The surface this nanobody covered was a patch of helices and loops on a transcriptional regulator from Paenibacillaceae. It offered a mix of chemistry, with methionines, phenylalanines and a leucine lying among charged and polar side chains.

The target sequence was: MTVILKPGVLDNLRNDMKMNDQEFSEFIGVSRSQLWRAKLPAVDKRFSLGKDFIAKVLAAFPNRTFEDIFFLDKVSHVCDKEISA

The starting nanobody was: QVQLAETGGGLVQPGGARTLSCAASESISNFKVMGWYRQAPGKPRELVAEIYANDRTRYGDSLKGRFTISRDNAANTVNLQMNNLAPEDTALYYCNAALRANGRPGFYWGQGTQVTVSS

In silico complex, binder last:
């Protein structure tokens, strides 16, 4: 199972708060790269969304639940091109 | 340090209306989001309403159509208009605000104002 962002939720929050990407990443406490990777499709080889990112987002929006922002996707593939141990 | 002060609570009859106000110690134009939350006895704190820097609003699911949040920049307050109040709306109502500080979110809460709806 893979945790992914609900489509548009973080982008809508950033827009509603009148922040650019730099300001928003600083507000959450993650790098711009990390924020960008977390928004990629789960099948993209560059996709990355881990427990530290989740913790920082929920700490930045304590009035939102995990289910408000994230979705638990039963498709476990990250990317066919990157699947090799 | 940001200070928030709620006013407008009190006793109200069922079906009545009430406006809560939240005054801030600094300009509310600096806040990224402000909102109202409530906590009834024995229940967790719940969202009533939020207003964002672009004036977009968000409301709790159980409060649809009865409550309105607004910003008054001239008065430097965020207001909650509550209509058609019922005993289920009895709670301690809290103002909340967030702004960015030193790479971390800064969240500030007021002391709360009691709204009691009784027949």
């Amino acid at each position: 199972m893979t945790v992914i962002l609900k489509p548009g939720v973080l982008d809508n929050l950033r827009n509603d708060m009148k922040m650019n990407d730099q300001e928003f990443s600083e507000f959450i406490g993650v790098s711009r790269s990390q924020l960008w990777r977390a928004k990629l499709p789960a099948v993209d080889k560059r996709f990355s969304l881990g427990k530290d990112f989740i913790a920082k987002v929920l700490a930045a929006f304590p009035n939102r639940t995990f289910e408000d922002i994230f979705f638990l996707d039963k498709v476990s593939h990250v990317c066919d091109k990157e699947i090799s141990a | 340090q940001v200070q928030l002060a709620e006013t407008g609570g009190g006793l109200v009859q069922p079906g009545g209306a009430r406006t809560l106000s939240c005054a801030a110690s600094e300009s509310i134009s600096n806040f990224k989001v402000m909102g109202w939350y409530r906590q009834a006895p024995g229940k967790p704190r719940e969202l009533v309403a939020e207003i964002y820097a672009n004036d977009r609003t968000r409301y709790g699911d159980s409060l649809k159509g009865r409550f309105t949040i607004s910003r008054d920049n001239a008065a430097n307050t965020v207001n909650l208009q509550m209509n058609n109040l019922a005993p289920e709306d009895t709670a301690l109502y809290y103002c909340n605000a967030a702004l960015r500080a030193n790479g971390r979110p800064g969240f500030y809460w007021g002391q709360g104002t009691q709204v009691t709806v009784s027949s």

Residues are numbered sequentially along each chain, not by an antibody scheme. Every structure and every shift in binding here came from computation, and none was checked by experiment. Each mutant was built on the current lead, meaning the best design so far, and compared with it.

The first mutant paired R56H in CDR2 with P105G in CDR3. Arg56 had rested against the target's Asp16, and Pro105 against its Phe27 and Ala60. Carrying both substitutions, the modelled complex appeared less stable than the starting one. The mutant could not be placed reliably on the target, so there were no new contacts to read, and neither change could be singled out.

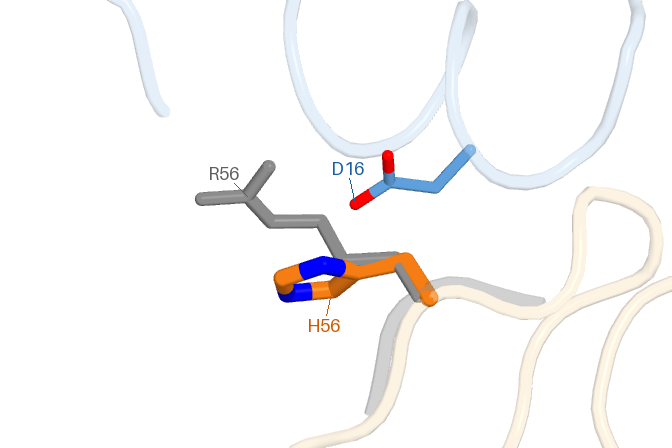
R56H overlaid on the earlier pose near target Asp16, with the old side chain in gray, the new one in orange and the target in blue. Throughout, dashed lines are the polar contacts of just the one model drawn; a bond that most other predictions lack is treated as absent in the text.

Y52K replaced a CDR2 tyrosine that lay against the target's Leu13, Asp16 and Met17 and hydrogen-bonded to its Arg64. After this substitution, predicted affinity was lower. No dependable pose emerged, but lysine lacks the broad ring that covered those residues, and it would plausibly be unwelcome beside a positive arginine.

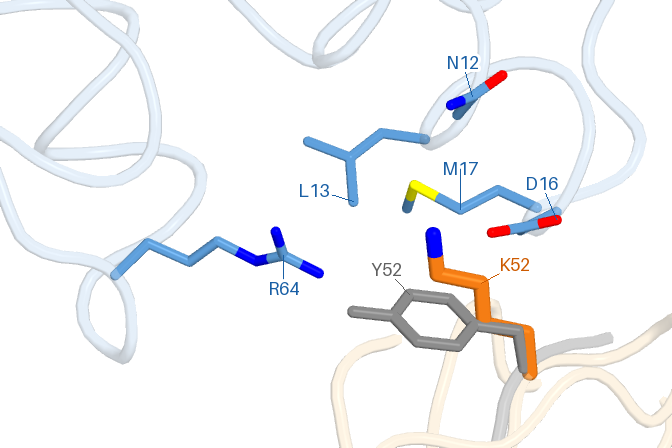
Y52K overlaid on the earlier pose, among target Leu13, Asp16, Met17 and Arg64.

R58G and G103P came together. In CDR2, Arg58 had leaned on the target's like-charged Arg64 and formed a salt bridge with its Asp68, while Gly103 in CDR3 only grazed target Glu26, Phe27 and Gly29. What the pair produced was weaker predicted binding. The geometry was uncertain, and with one loop probably loosened and another stiffened, the cause stayed open.

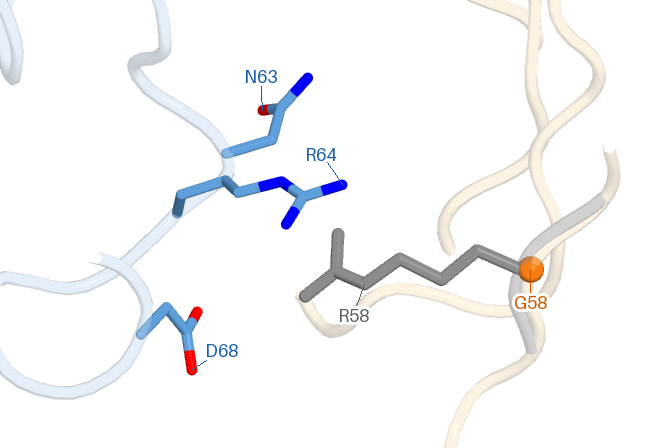
R58G overlaid on the earlier pose, near target Asn63, Arg64 and Asp68.

Another mutant combined A53L with G103N, again changing that lightly touching glycine. Ala53, in CDR2, had shared a backbone hydrogen bond with the target's Asp16 and nestled against its Met17 and Lys18. With these substitutions, the complex was expected to be less stable. Leucine may have crowded a snug spot, though without a trustworthy pose or a single substitution, that remained a guess.

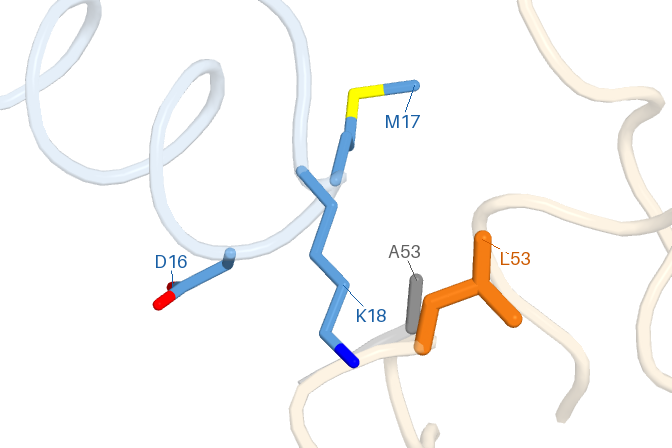
A53L overlaid on the earlier pose, beside target Asp16, Met17 and Lys18.

P105G returned alongside I28V. The binder's Ile28, in CDR1, had no lasting contact with the target, whereas Pro105 sat on target Phe27 and Ala60. This variant showed improved binding in the prediction and became the current lead. Neither new residue held a steady contact, but nearby Ala101 now lay against the target's Phe27, and Gly103 made a backbone hydrogen bond with its Glu26. Removing the rigid proline may have let CDR3 settle differently, although the valine's share could not be separated out.

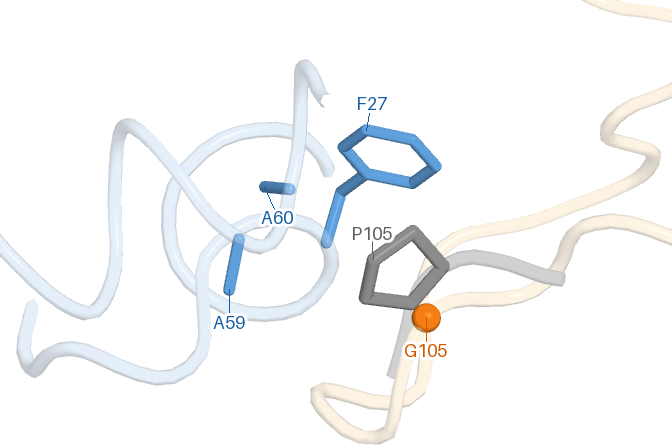
P105G with target Phe27, Ala59 and Ala60.

N54Y arrived with N102H. Asn54, in CDR2, had hydrogen-bonded to the target's Asp16 through both backbone and side chain and touched its Lys18, while Asn102 in CDR3 merely brushed target Glu26. Honestly, this mutant looked like a large step backward in the model. It had no reliable pose. Asn54 had more to lose, which made it the likelier culprit.

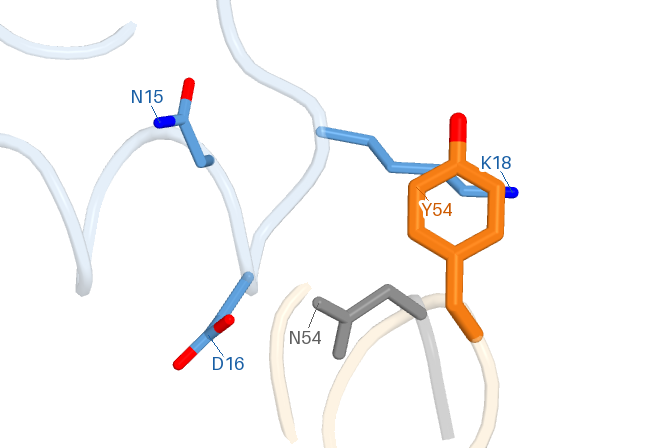
N54Y overlaid on the earlier pose, near target Asn15, Asp16 and Lys18.

V33I added one carbon to a CDR1 residue that scarcely reached the target's Met17. With it, the computed complex appeared more stable, and the substitution was kept. Ile33 packed against both Met17 and Phe61 of the target. That extra hydrophobic reach seemed to outweigh two lost contacts, binder Tyr52 with target Met17 and binder Ala101 with target Phe27.

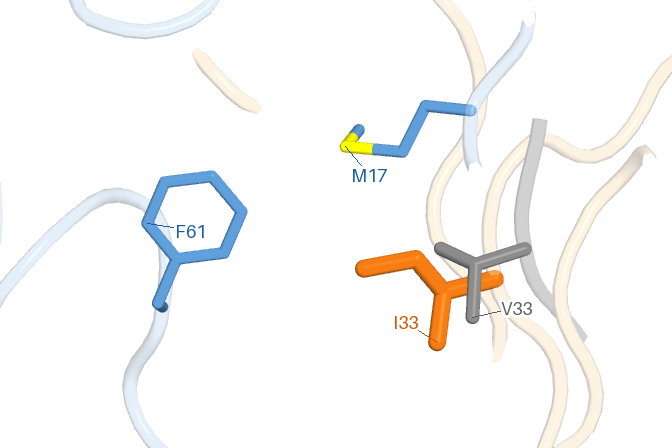
V33I with target Met17 and Phe61.

Y52V changed the tyrosine that still lay on the target's Leu13 and Asp16 and hydrogen-bonded to its Arg64. Afterward, predicted affinity was much lower. Valine touched only Asp16. The binder's Glu50 picked up a salt bridge with target Arg64, but this apparently could not replace the tyrosine's ring and hydroxyl.

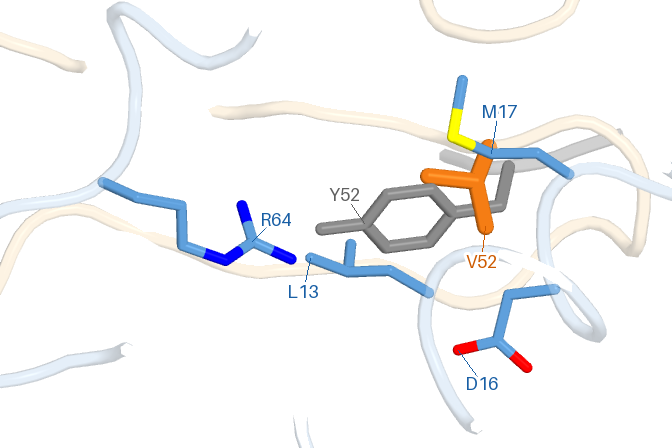
Y52V with target Leu13, Asp16, Met17 and Arg64.

N54F, on its own, replaced the asparagine hydrogen-bonded to the target's Asp16. The result was far weaker predicted binding. The model found no convincing placement, but phenylalanine has no amide to offer an aspartate, and its bulk may have fitted poorly here too.

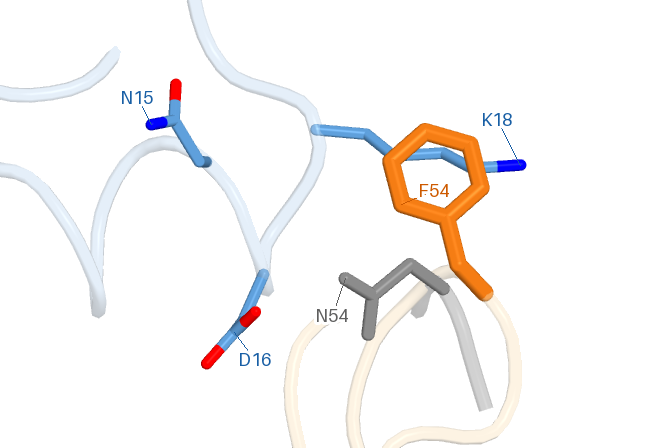
N54F overlaid on the earlier pose, beside target Asn15, Asp16 and Lys18.

F107W enlarged a CDR3 aromatic that rested on the target's Ala60 and Pro62. Once the binder acquired it, the complex was predicted to be more stable, and this mutant became the current lead. Trp107 stayed against Pro62 and hydrogen-bonded to the backbone of Ala60. The likely advantage was tryptophan's ring NH, a donor that phenylalanine lacks.

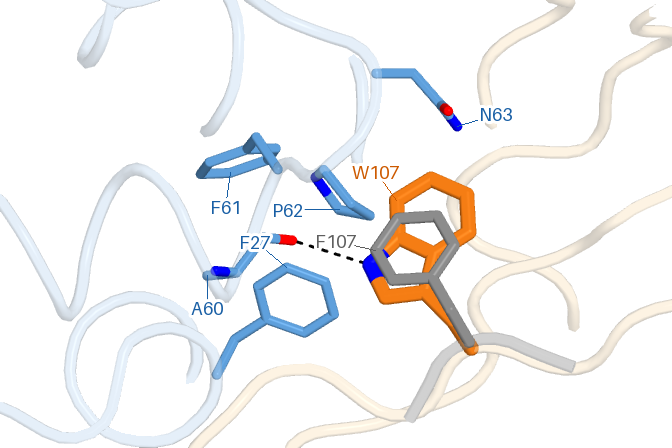
F107W with target Ala60, Phe61, Pro62 and Asn63.

S29T in CDR1 was combined with A98T and G106V in CDR3. Of the old residues, only Ala98 had a steady partner, the target's Phe27. The variant showed improved computed binding, and all three substitutions were carried forward. Thr98 stayed on Phe27, Thr29 and Val106 made no lasting contact, and the binder's Asn96 gained a hydrogen bond to target Asn63. The branched side chains may have steadied the loops, but the contacts did not reveal which mattered.

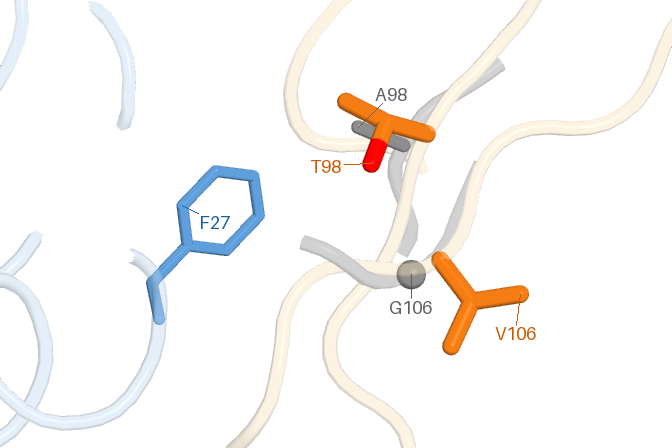
A98T and G106V with target Phe27.

T98I and G105Y both faced the target's Phe27, which Thr98 packed against and Gly105 by now held through a backbone hydrogen bond. This mutant looked like a step backward in the prediction. Ile98 kept its contact, and Tyr105 lay on target Met19 and Phe27, but the backbone bond was gone. The binder's Arg100 also lost its packing on target Met19 and Glu23, and its Asn96 let go of target Asn63. Tyrosine may have displaced Arg100, though isoleucine could have contributed.

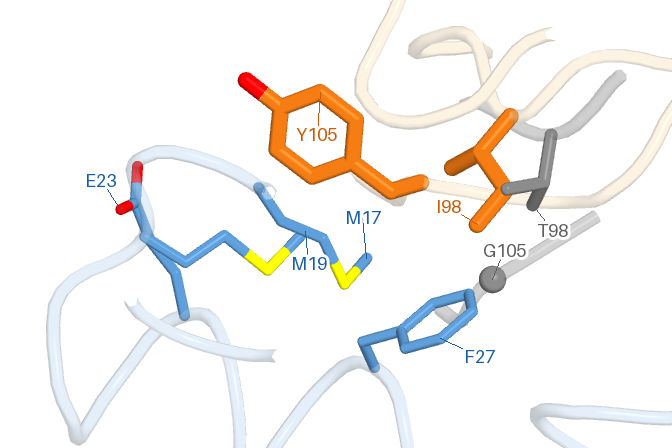
G105Y and T98I with target Met17, Met19, Glu23 and Phe27.

Next came A53R, R56S and G105R. Ala53 had lain along the target's Asp16, Met17 and Lys18, Arg56 had a salt bridge with that aspartate, and Gly105 was bonded to the backbone of target Phe27. Carrying all three, the modelled complex appeared much less stable than the current lead. Yet Arg53 kept alanine's contacts, Ser56 hydrogen-bonded to Asp16, and Arg105 bonded to the target backbone at Phe27 and Ile28. The cost may have lain in CDR3, which lost its own backbone bonds to Phe27 and the link from Asn96 to target Asn63.

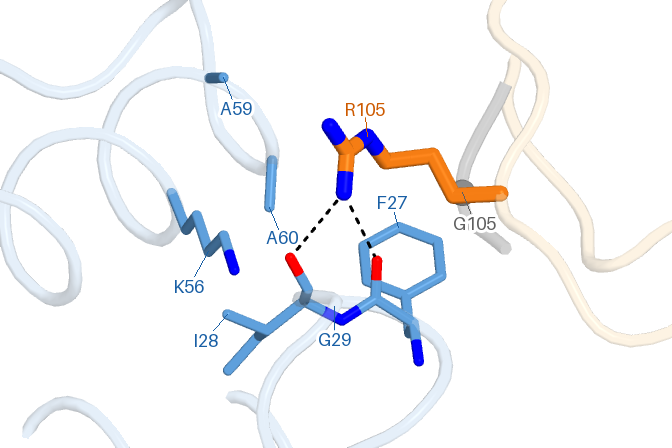
G105R with target Phe27, Ile28 and Ala60.

R58M removed the charge from a binder arginine lying against the target's Arg64. After the substitution, predicted affinity was about the same, and the current lead stayed. Met58 hardly reached Arg64, which formed a salt bridge with binder Glu50. Meanwhile, binder Tyr52 slipped off target Leu13, and binder Asn96 lost target Asn63. Better electrostatics may have roughly balanced the lost contacts.

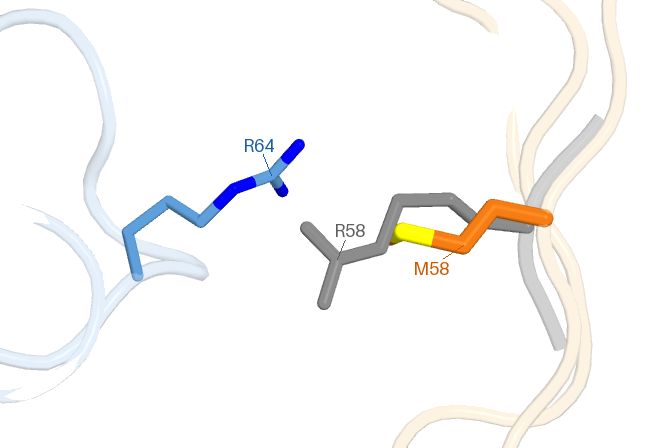
R58M with target Arg64.

N54F was tried again in the newer lead, where Asn54 hydrogen-bonded to the target's Asp16 and touched its Lys18. What it produced was much weaker computed binding. Phe54 retained only the Lys18 contact, and neighbouring Ala53 lost both its backbone bond to Asp16 and its packing on target Met17. The ring seemed to pry this stretch of CDR2 away, and new bonds from binder Glu50 to target Asn63 and Arg64 did not compensate.

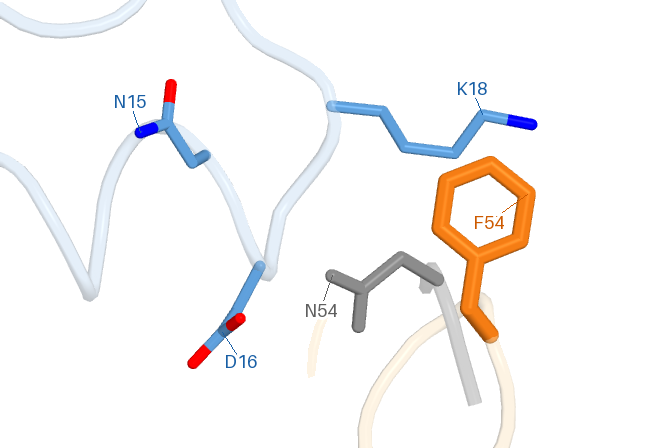
N54F with target Asn15, Asp16 and Lys18.

R56I replaced an arginine that packed on and formed a salt bridge with the target's Asp16, while sitting near its positive Arg64. With isoleucine there, the complex was expected to be about as stable as before, and the change was not kept. Ile56 still lay against Asp16, although binder Asn96 lost its bond to target Asn63. Giving up an attraction and a repulsion together may have evened out.

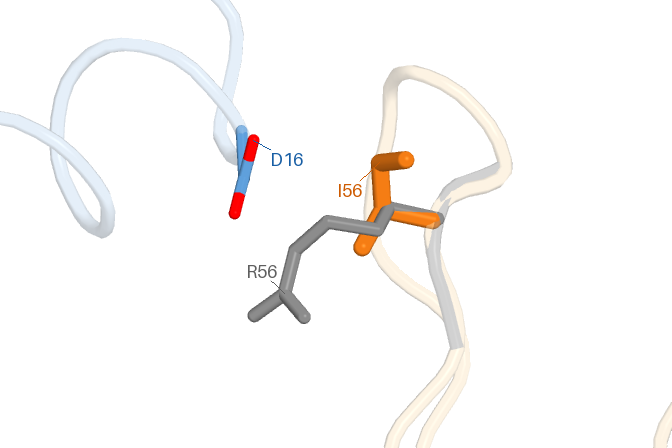
R56I with target Asp16.

Y52T, R58I and G105F spanned two loops. Tyr52 had engaged the target's Leu13, Asp16 and Arg64, Arg58 its Arg64, and Gly105 the backbone of its Phe27. Frankly, the mutant looked like a major predicted setback. Thr52 reached only Asp16, Ile58 skimmed Arg64, and Phe105 traded the backbone bond for packing on target Met19 and Phe27. The binder also lost the side-chain bond from Asn54 and the packing of Arg100. Both loops probably paid a price.

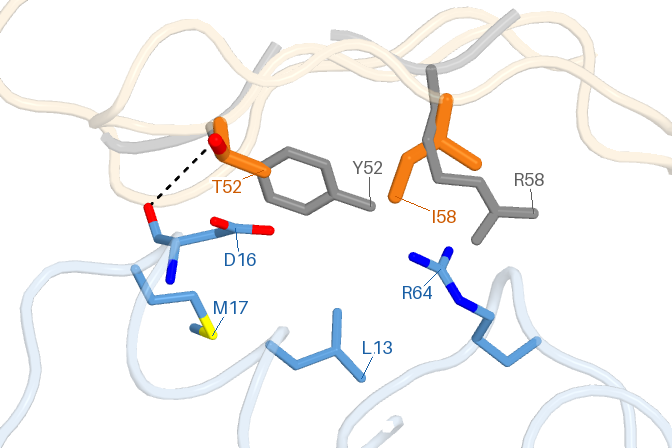
Y52T and R58I with target Leu13, Asp16, Met17 and Arg64.

G105L changed only the glycine whose backbone was bonded to the target's Phe27. Carrying leucine, the computed complex appeared far less stable. Leu105 packed on target Met19 and Phe27, but binder positions 103 and 105 both lost their backbone bonds to Phe27. The binder's Thr98 came off that ring too, and its Arg100 came off Met19. One added side chain seemed to upset the fit of the surrounding loop.

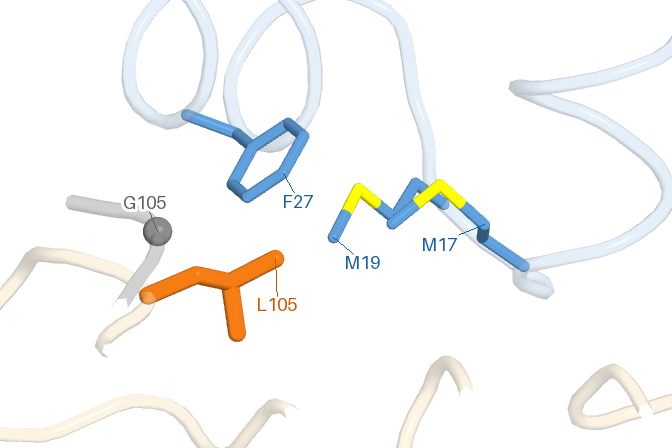
G105L with target Met17, Met19 and Phe27.

Y52E and R58W replaced two binder residues touching the target's Arg64, with the tyrosine also covering its Leu13 and Asp16. After both substitutions, predicted affinity was far lower. No pose was firm enough to interpret. Glutamate would have removed the ring and put a negative charge beside Asp16, while the tryptophan's part remained unknown.

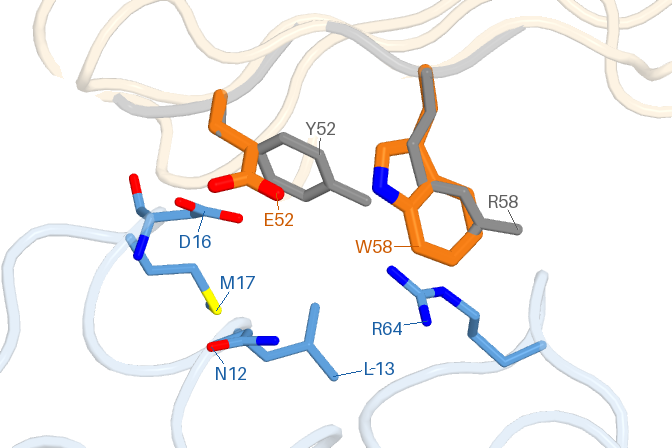
Y52E and R58W overlaid on the earlier pose, among target Leu13, Asp16, Met17 and Arg64.

The best design overall carried I28V, S29T, V33I, A98T, P105G, G106V and F107W. It was predicted to bind far better than the starting nanobody, and its interface was modelled with confidence.

Its sequence was: QVQLAETGGGLVQPGGARTLSCAASESVTNFKIMGWYRQAPGKPRELVAEIYANDRTRYGDSLKGRFTISRDNAANTVNLQMNNLAPEDTALYYCNATLRANGRGVWYWGQGTQVTVSS

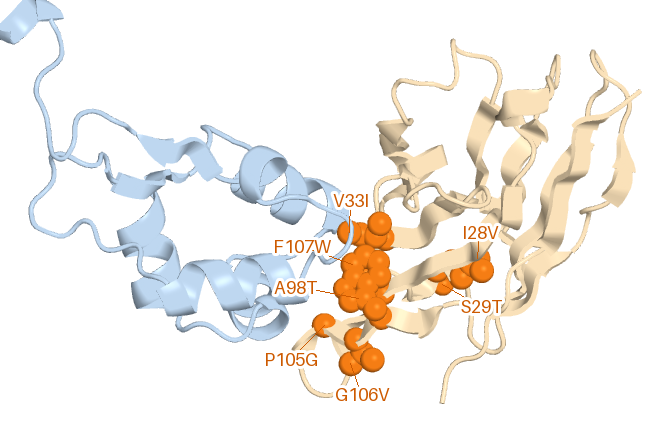
The whole final complex, with the target in pale blue, the binder in pale orange and the side chains that differ from the start as orange spheres.

For this target, the predictions favored a CDR2 fitted closely around the target's Asp16. That meant tyrosine at binder position 52, with a ring for target Leu13 and a hydroxyl for target Arg64, and asparagine at 54 to hydrogen-bond with the aspartate. Smaller or charged residues at 52 and aromatics at 54 consistently fared poorly. Alanine was the safest choice at 53, although its replacements were never tested alone. Binder positions 56 and 58 were more forgiving, accepting isoleucine and methionine respectively with little predicted change.

Extra size paid off in two specific places: isoleucine at binder position 33, reaching the target's Met17 and Phe61, and tryptophan at 107, resting on its Pro62 while bonding to the backbone of its Ala60. Polar contacts completed the modelled interface, with binder Tyr37 and Asn96 holding target Asn63, and binder Arg100 pairing with target Glu23 and Glu26.

Around the target's Phe27, the predictions favored a close approach by the CDR3 backbone, with glycines at 103 and 105 and Thr98 alongside. Bulky side chains at 105 were the thing to avoid there. They made new contacts of their own, but each such mutant lost backbone hydrogen bonding and was predicted to bind more weakly.